Side-chain changes in a nanobody against a Cys-tRNA deacylase

The starting design was a 125-residue nanobody, modelled with its CDR3 and part of CDR1 against the Cys-tRNA(Pro)/Cys-tRNA(Cys) deacylase from Chloroflexota. All structures and binding effects described here were computed, and it would take experiments to confirm them.

Target sequence: MTINNVTRFLDSKKVKYQAFELPAEKLGAIESARLLGVSPKQVFKTIVVLRNKPGKPILAVVPGGSEVDLKALASAVGEKKLQLSTQAEAEKLTGLLAGGISPLALLNKGFQVWLDQSARNFDEIHISGGQRGLNIRLPVDALITLTNARMAVISHPENNQ

Starting nanobody: QLQLQESGPGLVKPSETLSLTCTVSGGSVSSRFFIWGWIRQPPGKGLEWIGHIYYDGRTDYNPSLENRVTISVDTSKNQFSLKLSSVTAADTAVYYCARGPRIYGPGGPMQVAYRGQGTLVTVSS

In silico complex, binder last:
């Protein structure tokens, strides 16, 4: 079923996926997980990470309830230091609204994709479908193949107060 | 806080119609972002999707049951219901009403985000 360029692409590659409609607003991975009825650990957010050197940003794909471990990611990428983008920077760099950023919507734009190792705990995970209100559940292996994702331990849990 | 509560007879005779109602509080059955459905668990078996209804009245049913299933909504009471006709012993199960996210495209099993406590329905002479 064609909803946007991401679902058109997945259909063209014959990927078995499910598409869900959520409220078309900036939802975080934890709120999305609650609406979807799955663990936040199975819903992955895409964080735009900036290099201190010239170069394309990195897309860090990490589960809800976790934060990007910038030191671990920098080590994996081979950089001394990385920093998180602001919302405005992420939106400008991707051309997507926050809450709708997806590595599947940014193919061939030169972003290096890093997927947190915890994704291997599941056969399928949820990610944004490249627009607010669209959530995609798809096989982890398909995501890795389609995005050329590299995998590492690049997240750490968010602590509650 | 969303709550889903099943109600209806716990004993149904073979060949009769099983009828259940789900009362929703802390949410609206008219919401366009959710589907409202029924699942069941026969003794010693896994969960089986029965069907669900959308805000606009469209329904998707499990093909194995579709000839016997009717799901409807009563927006004035904030309820939705299940009717399963011509029951046999194989329909004995714990029945749950459920809410899930709206699915794009042709209907298939719902992804259950919330469900009720369940109600046992026994089909017996």
């Amino acid at each position: 079923m064609t909803i946007n360029n991401v679902t058109r692409f997945l259909d063209s590659k014959k990927v078995k996926y499910q598409a869900f409609e959520l409220p078309a607003e900036k939802l975080g991975a934890i709120e999305s997980a609650r609406l979807l009825g799955v663990s936040p650990k199975q819903v992955f957010k895409t964080i735009v990470v900036l290099r201190n050197k010239p170069g394309k940003p990195i897309l860090a794909v990490v589960p809800g309830g976790s934060e990007v471990d910038l030191k671990a990611l920098a080590s994996a990428v081979g950089e001394k230091k990385l920093q998180l983008s602001t919302q405005a920077e992420a939106e400008k760099l991707t051309g997507l609204l926050a809450g709708g950023i997806s590595p599947l919507a940014l193919l061939n734009k030169g972003f290096q994709v890093w997927l947190d190792q915890s994704a291997r705990n599941f056969d399928e995970i949820h990610i944004s479908g490249g627009q607010r209100g669209l959530n995609i559940r798809l096989p982890v292996d398909a995501l890795i193949t389609l995005t050329n994702a590299r995998m590492a331990v690049i997240s750490h849990p968010e602590n509650n107060q | 806080q969303l709550q889903l509560q099943e109600s209806g007879p716990g004993l149904v005779k073979p060949s009769e119609t099983l009828s259940l109602t789900c009362t929703v509080s802390g949410g609206s059955v008219s919401s366009r972002f959710f589907i409202w459905g029924w699942i069941r668990q026969p003794p010693g078996k896994g969960l089986e999707w029965i069907g669900h209804i959308y805000y606009d009245g469209r329904t998707d049913y499990n093909p194995s049951l579709e000839n016997r299933v009717t799901i409807s909504v009563d927006t004035s009471k904030n309820q939705f219901s299940l009717k399963l006709s011509s029951v046999t012993a194989a329909d004995t199960a714990v029945y749950y009403c459920a809410r899930g996210p709206r699915i794009y495209g042709p209907g298939g099993p719902m992804q259950v985000a919330y469900r009720g406590q369940g109600t046992l329905v026994t089909v017996s002479s």

Numbering runs sequentially along each chain, with no antibody scheme applied. CDR3 lay along a target strand, with binder R102 and Y104 making main-chain hydrogen bonds to target E21 and A19, respectively. Binder P101, I103 and Q111 gathered around the ring of target F20. From CDR1, F33 rested on target E21, L22 and P23, while F34 met target L35 in a helix. Each mutant was compared with the baseline, meaning the best design up to that point.

Together, R32G, F34W and P109V greatly reduced predicted engagement of the target. Binder F34 had leaned on target L35, binder P109 had only brushed target Q18, and binder R32 had no consistent partner. The mutant could not be placed reliably on the target. Tryptophan may have been too large beside L35, but the loss could not be assigned to any one mutation.

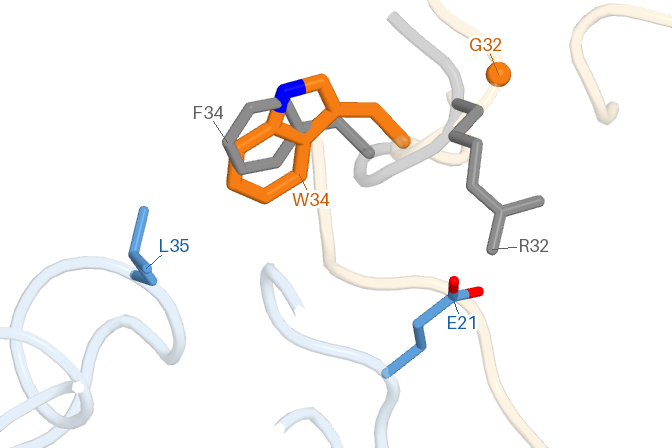
F34W and R32G near target E21 and L35, with old side chains in gray, new ones in orange and target residues in blue. Only one of the repeated predictions is pictured each time, with dashes for its possible hydrogen bonds; some don't hold up in repeat predictions, and the text doesn't count them.

Introduced into the starting design, R102Y was a setback for predicted binding. Tyrosine kept the main-chain hydrogen bond and the packing with target E21, but gave up arginine's salt bridge. Binder R99 also came near the similarly charged target R34. An aromatic ring was presumably a poor substitute as a partner for the glutamate.

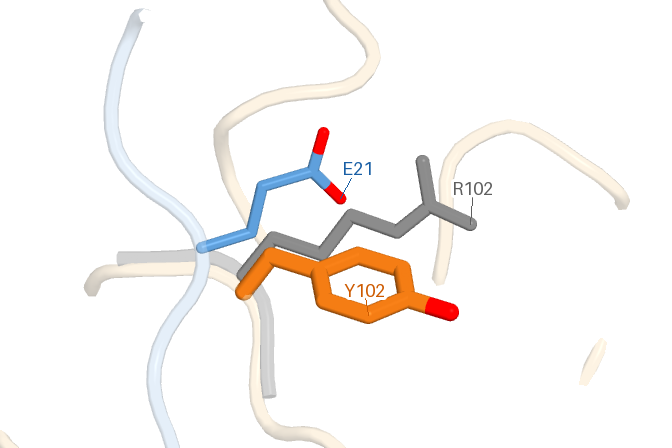
R102Y beside target E21.

The R32G single mutant was expected to associate less readily than the baseline. Neither arginine nor glycine held a steady contact with the target here, so the contacts did not explain the loss. Glycine may have loosened CDR1 just ahead of F33 and F34.

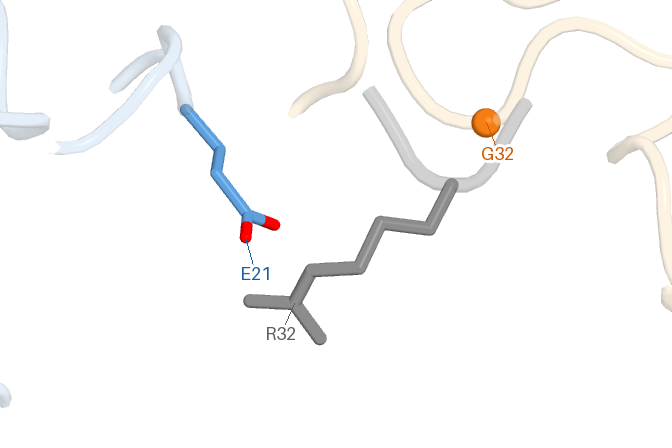
R32G, shown with target E21.

Against the baseline, P101R gave much weaker computed binding. The proline had nestled against target F20 and L36, and with arginine no dependable binding mode emerged. A long, charged side chain probably fitted badly on this hydrophobic patch, and the loop also lost proline's backbone constraint.

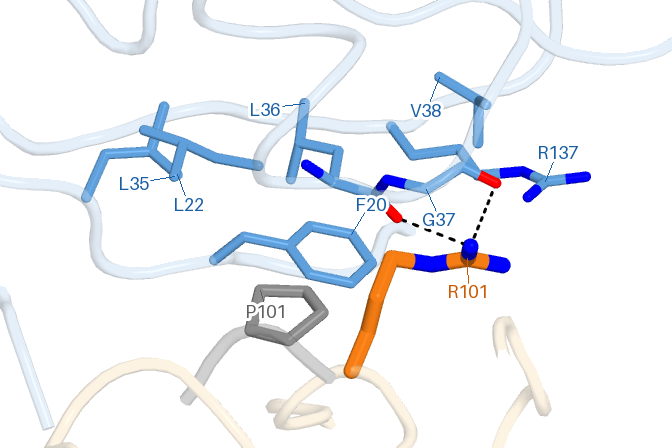
P101R among target F20, L22, L35, L36, G37, V38 and R137.

Q111T lowered predicted engagement. Glutamine had lain against target F20 and hydrogen-bonded to target H126, R137 and the backbone of L36. Threonine only grazed F20 and L36, which suggested that it was too short to reach those polar partners.

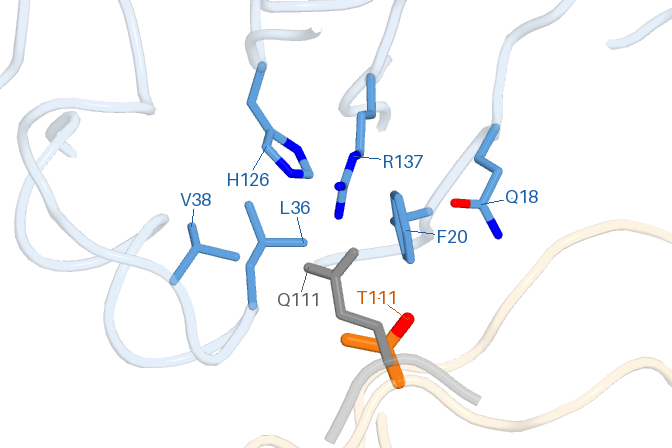
Q111T with target Q18, F20, L36, V38, H126 and R137.

R102N was an improvement for predicted binding, and this mutant became the baseline. Asparagine preserved the main-chain bond and packing with target E21, and replaced the salt bridge with a hydrogen bond. Binder R99 approached target R34 just as it had with tyrosine, so neither that approach nor the lost charge distinguished the two mutants. A compact polar group seemed to suit E21 better than either larger side chain.

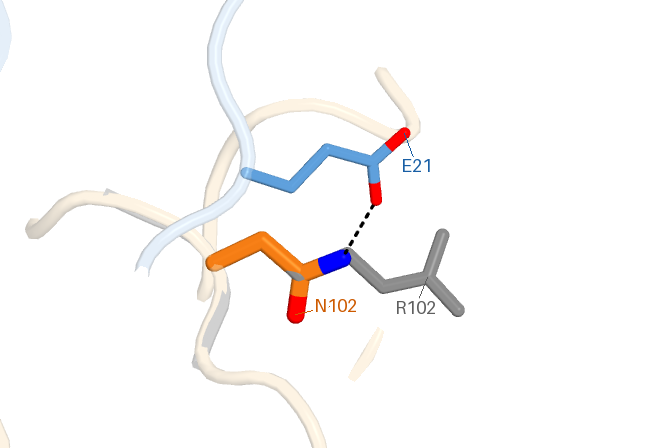
R102N next to target E21.

With V112Y added, the nanobody was predicted to associate far less readily than the new baseline. Valine had made only glancing contact with target G37, yet the tyrosine mutant had no well-defined position on the target. So slight a contact offered little explanation for so large a drop.

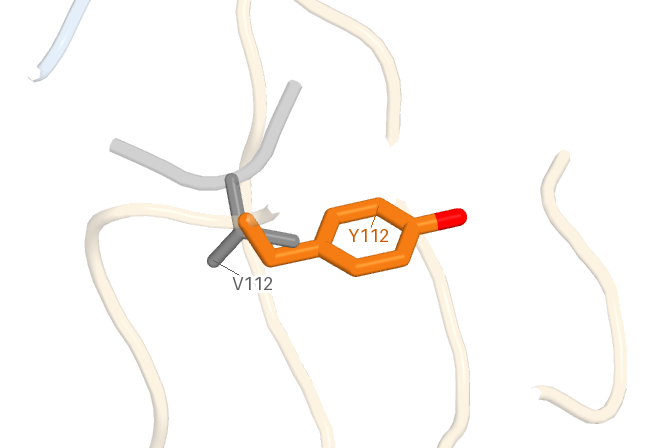
V112Y, with no target residue close enough to be drawn.

Modelled binding was much weaker with F33G than without it. The phenylalanine had covered target E21, L22 and P23, where the strand runs into a loop, and the mutant gave no trustworthy complex. Removing the ring probably took away one of CDR1's main footholds.

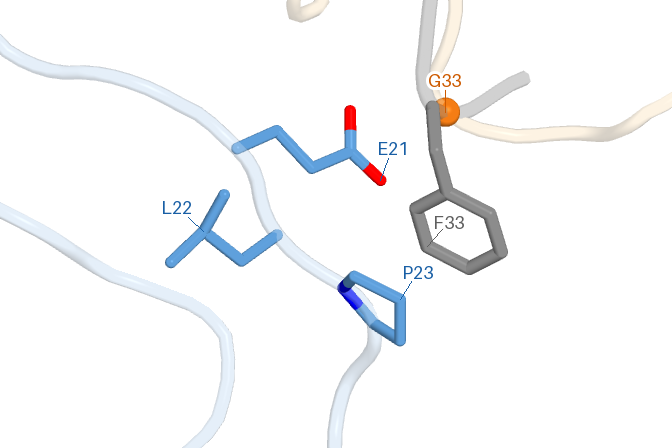
F33G opposite target E21, L22 and P23.

R32P diminished computed engagement. In the baseline carrying N102, binder R32 formed a salt bridge with target E21, apparently taking over the role once held by binder R102. Proline scarcely reached the glutamate and had no charge to offer it, which plausibly accounted for the loss.

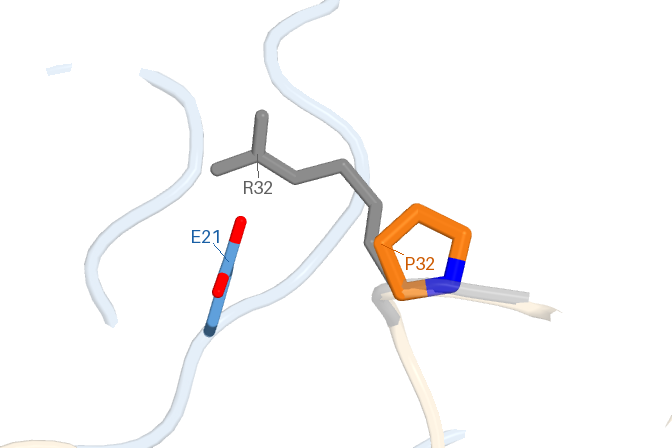
R32P near target E21.

At the same position, R32D was a severe setback for predicted binding. The arginine that paired with target E21 was gone, and the mutant's placement became uncertain. Aspartate would set one negative charge near another, a likely reason that reversing the charge cost more than removing it.

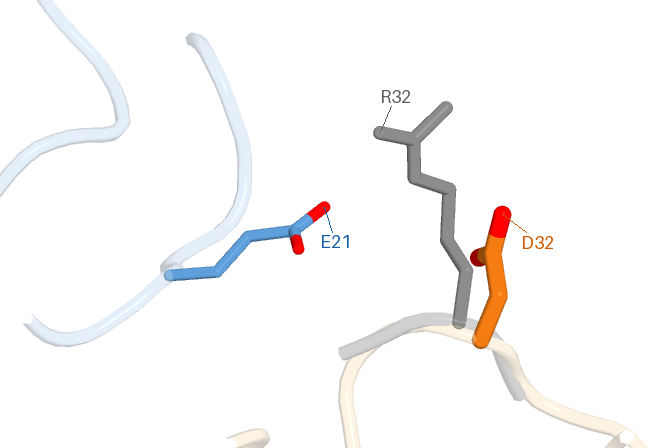
R32D, drawn with target E21.

The V112N mutant was expected to associate much less readily than the baseline. Valine's light touch on target G37 again gave way to an unreliable complex. Asparagine is close to valine in size, so bulk alone could not explain both this result and that of tyrosine. An effect on the shape of CDR3 was possible, but the contacts did not establish it.

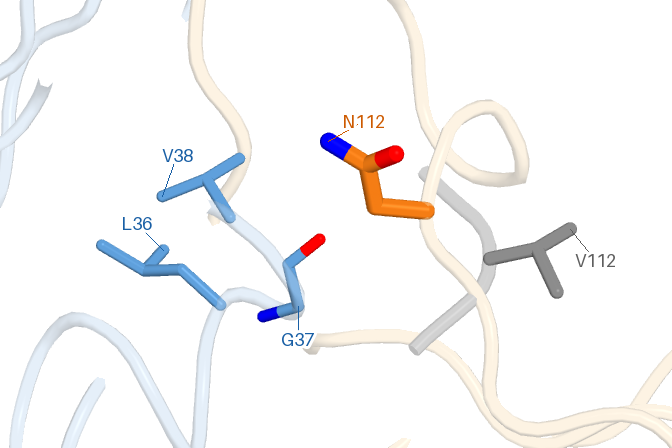
V112N laid onto the earlier design's pose, with target L36, G37 and V38.

A113S came out weaker than the baseline in predicted binding. Alanine and serine both skimmed target R34, L35, L36 and G37 at the end of the helix, so no change in contacts accounted for the difference. A hydroxyl may have been costly to shield from water there without a hydrogen bond in return.

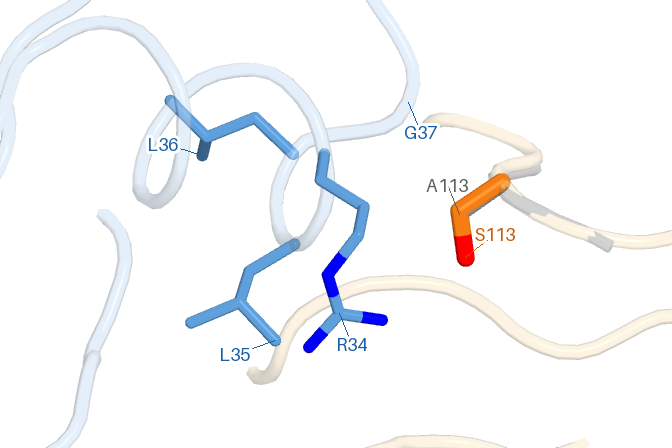
A113S alongside target R34, L35, L36 and G37.

Y104V greatly improved predicted engagement and was carried forward with R102N. Tyrosine had spread across target M1, I3, A19, F20, E21 and L134. Valine kept the main-chain bond to A19 and confined its packing to A19, F20 and E21, so a smaller footprint did better. Beta-branched residues favor an extended backbone, and valine may have helped CDR3 pair with the target strand.

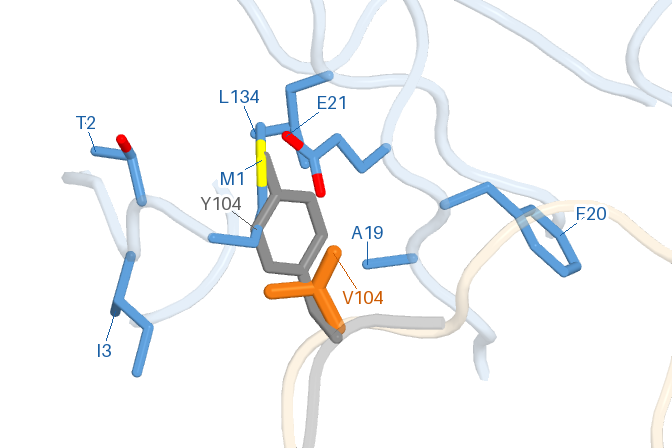
Y104V with target M1, T2, I3, A19, F20, E21 and L134.

On this new baseline, P101G was a major setback for modelled binding. Where proline had sat firmly on target F20 and L36, glycine made only marginal contact with them and with L35. Binder N102 stopped packing against target E21, and binder Q111 lost its hold on target F20 and the L36 backbone. New contacts, from binder Q111 to target R137 and from the backbone of binder A113 to that of target G37, did not compensate. Together with P101R, this suggested that proline both filled the hydrophobic patch and organized the surrounding loop.

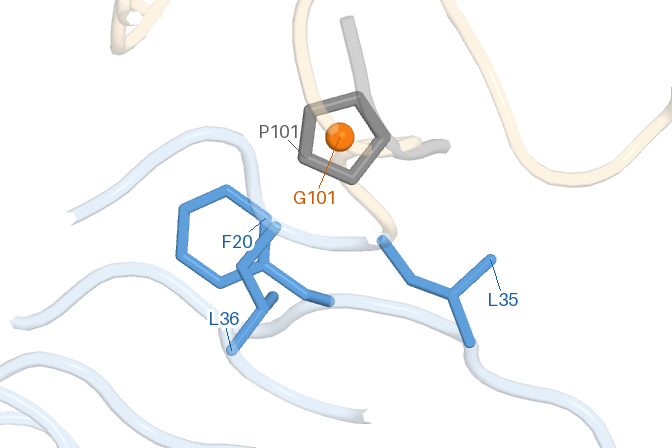
P101G facing target F20, L35 and L36.

The V104G mutant was computed to associate far less readily than the baseline. The main-chain bond to target A19 survived, but the packing against target A19, F20 and E21 disappeared, and binder I103 also came off F20. Smaller was therefore not always better. The position seemed to need enough side chain to cover the strand and steady its neighbor.

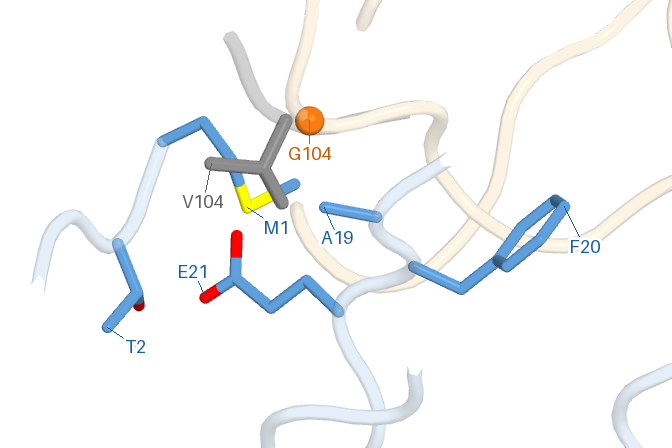
V104G with target M1, T2, A19, F20 and E21.

Combining Y55S, G107S and V112W gave stronger predicted binding than the baseline, and all three were kept. Binder positions 55, in CDR2, and 107 had no persistent target contact before or after, and tryptophan lacked even valine's faint contact with target G37. The interface shifted elsewhere. Binder P106 settled on target Y17, the backbone of binder G108 hydrogen-bonded to target Q18, and binder A113 closed onto G37, while binder Q111 let go of target F20, L36 and H126. CDR3 appeared to have reseated, although no single mutation could be credited. Why tryptophan was tolerated in this setting, when tyrosine and asparagine had fared so poorly earlier, remained unexplained.

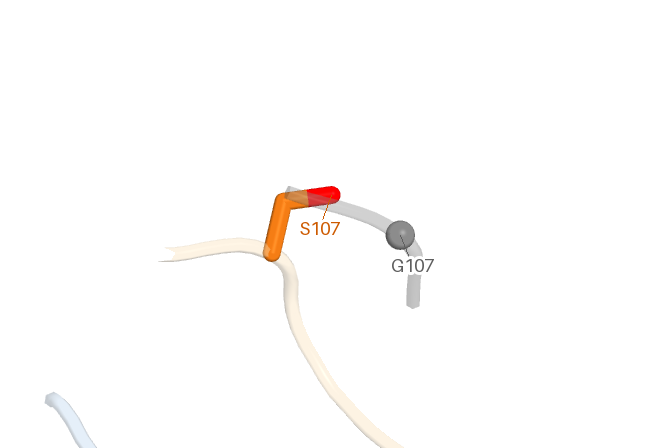
G107S, with no target residue near enough to be shown.

The best design of the series thus carried Y55S, R102N, Y104V, G107S and V112W. It was predicted to bind far better than the starting nanobody, and its interface was modelled with confidence.

Final nanobody: QLQLQESGPGLVKPSETLSLTCTVSGGSVSSRFFIWGWIRQPPGKGLEWIGHIYSDGRTDYNPSLENRVTISVDTSKNQFSLKLSSVTAADTAVYYCARGPNIVGPSGPMQWAYRGQGTLVTVSS

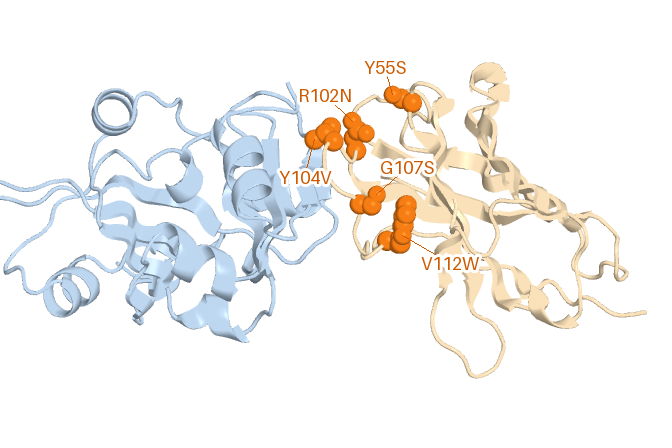
The whole final complex, with the target in pale blue, the binder in pale orange and the side chains that differ from the start as orange spheres.

Taken together, the predictions favored a binder whose CDR3 backbone paired with the target strand from Q18 to E21. In the best design, binder N102 bonded to target E21, binder V104 and G105 to target A19, and binder G108 and P109 to target Q18. Compact side chains did best at the main pairing positions, with a small amide at 102 and a beta-branched hydrophobic residue at 104. Around them, the models favored proline at binder position 101 against target F20 and L36, an aromatic ring at 33 over target E21 to P23, and a positive charge at 32 for E21. Binder I103 on target F20 and binder F34 on target L35 added hydrophobic packing, though neither was varied alone. At the margins, binder P106 met target Y17, while binder A113 and Y114 met target G37, with Y114 also bonding to the backbone of target R34.

The predictions argued against glycine at binder positions 32, 33, 101 and 104, aspartate or proline at 32, arginine at 101, tyrosine at 102 or 104, and serine at 113. Positions 111 and 112 called for more caution in interpretation. Glutamine outperformed threonine at 111 even though the best design did without its original contacts, and replacing valine at 112 was favored only in the company of other mutations.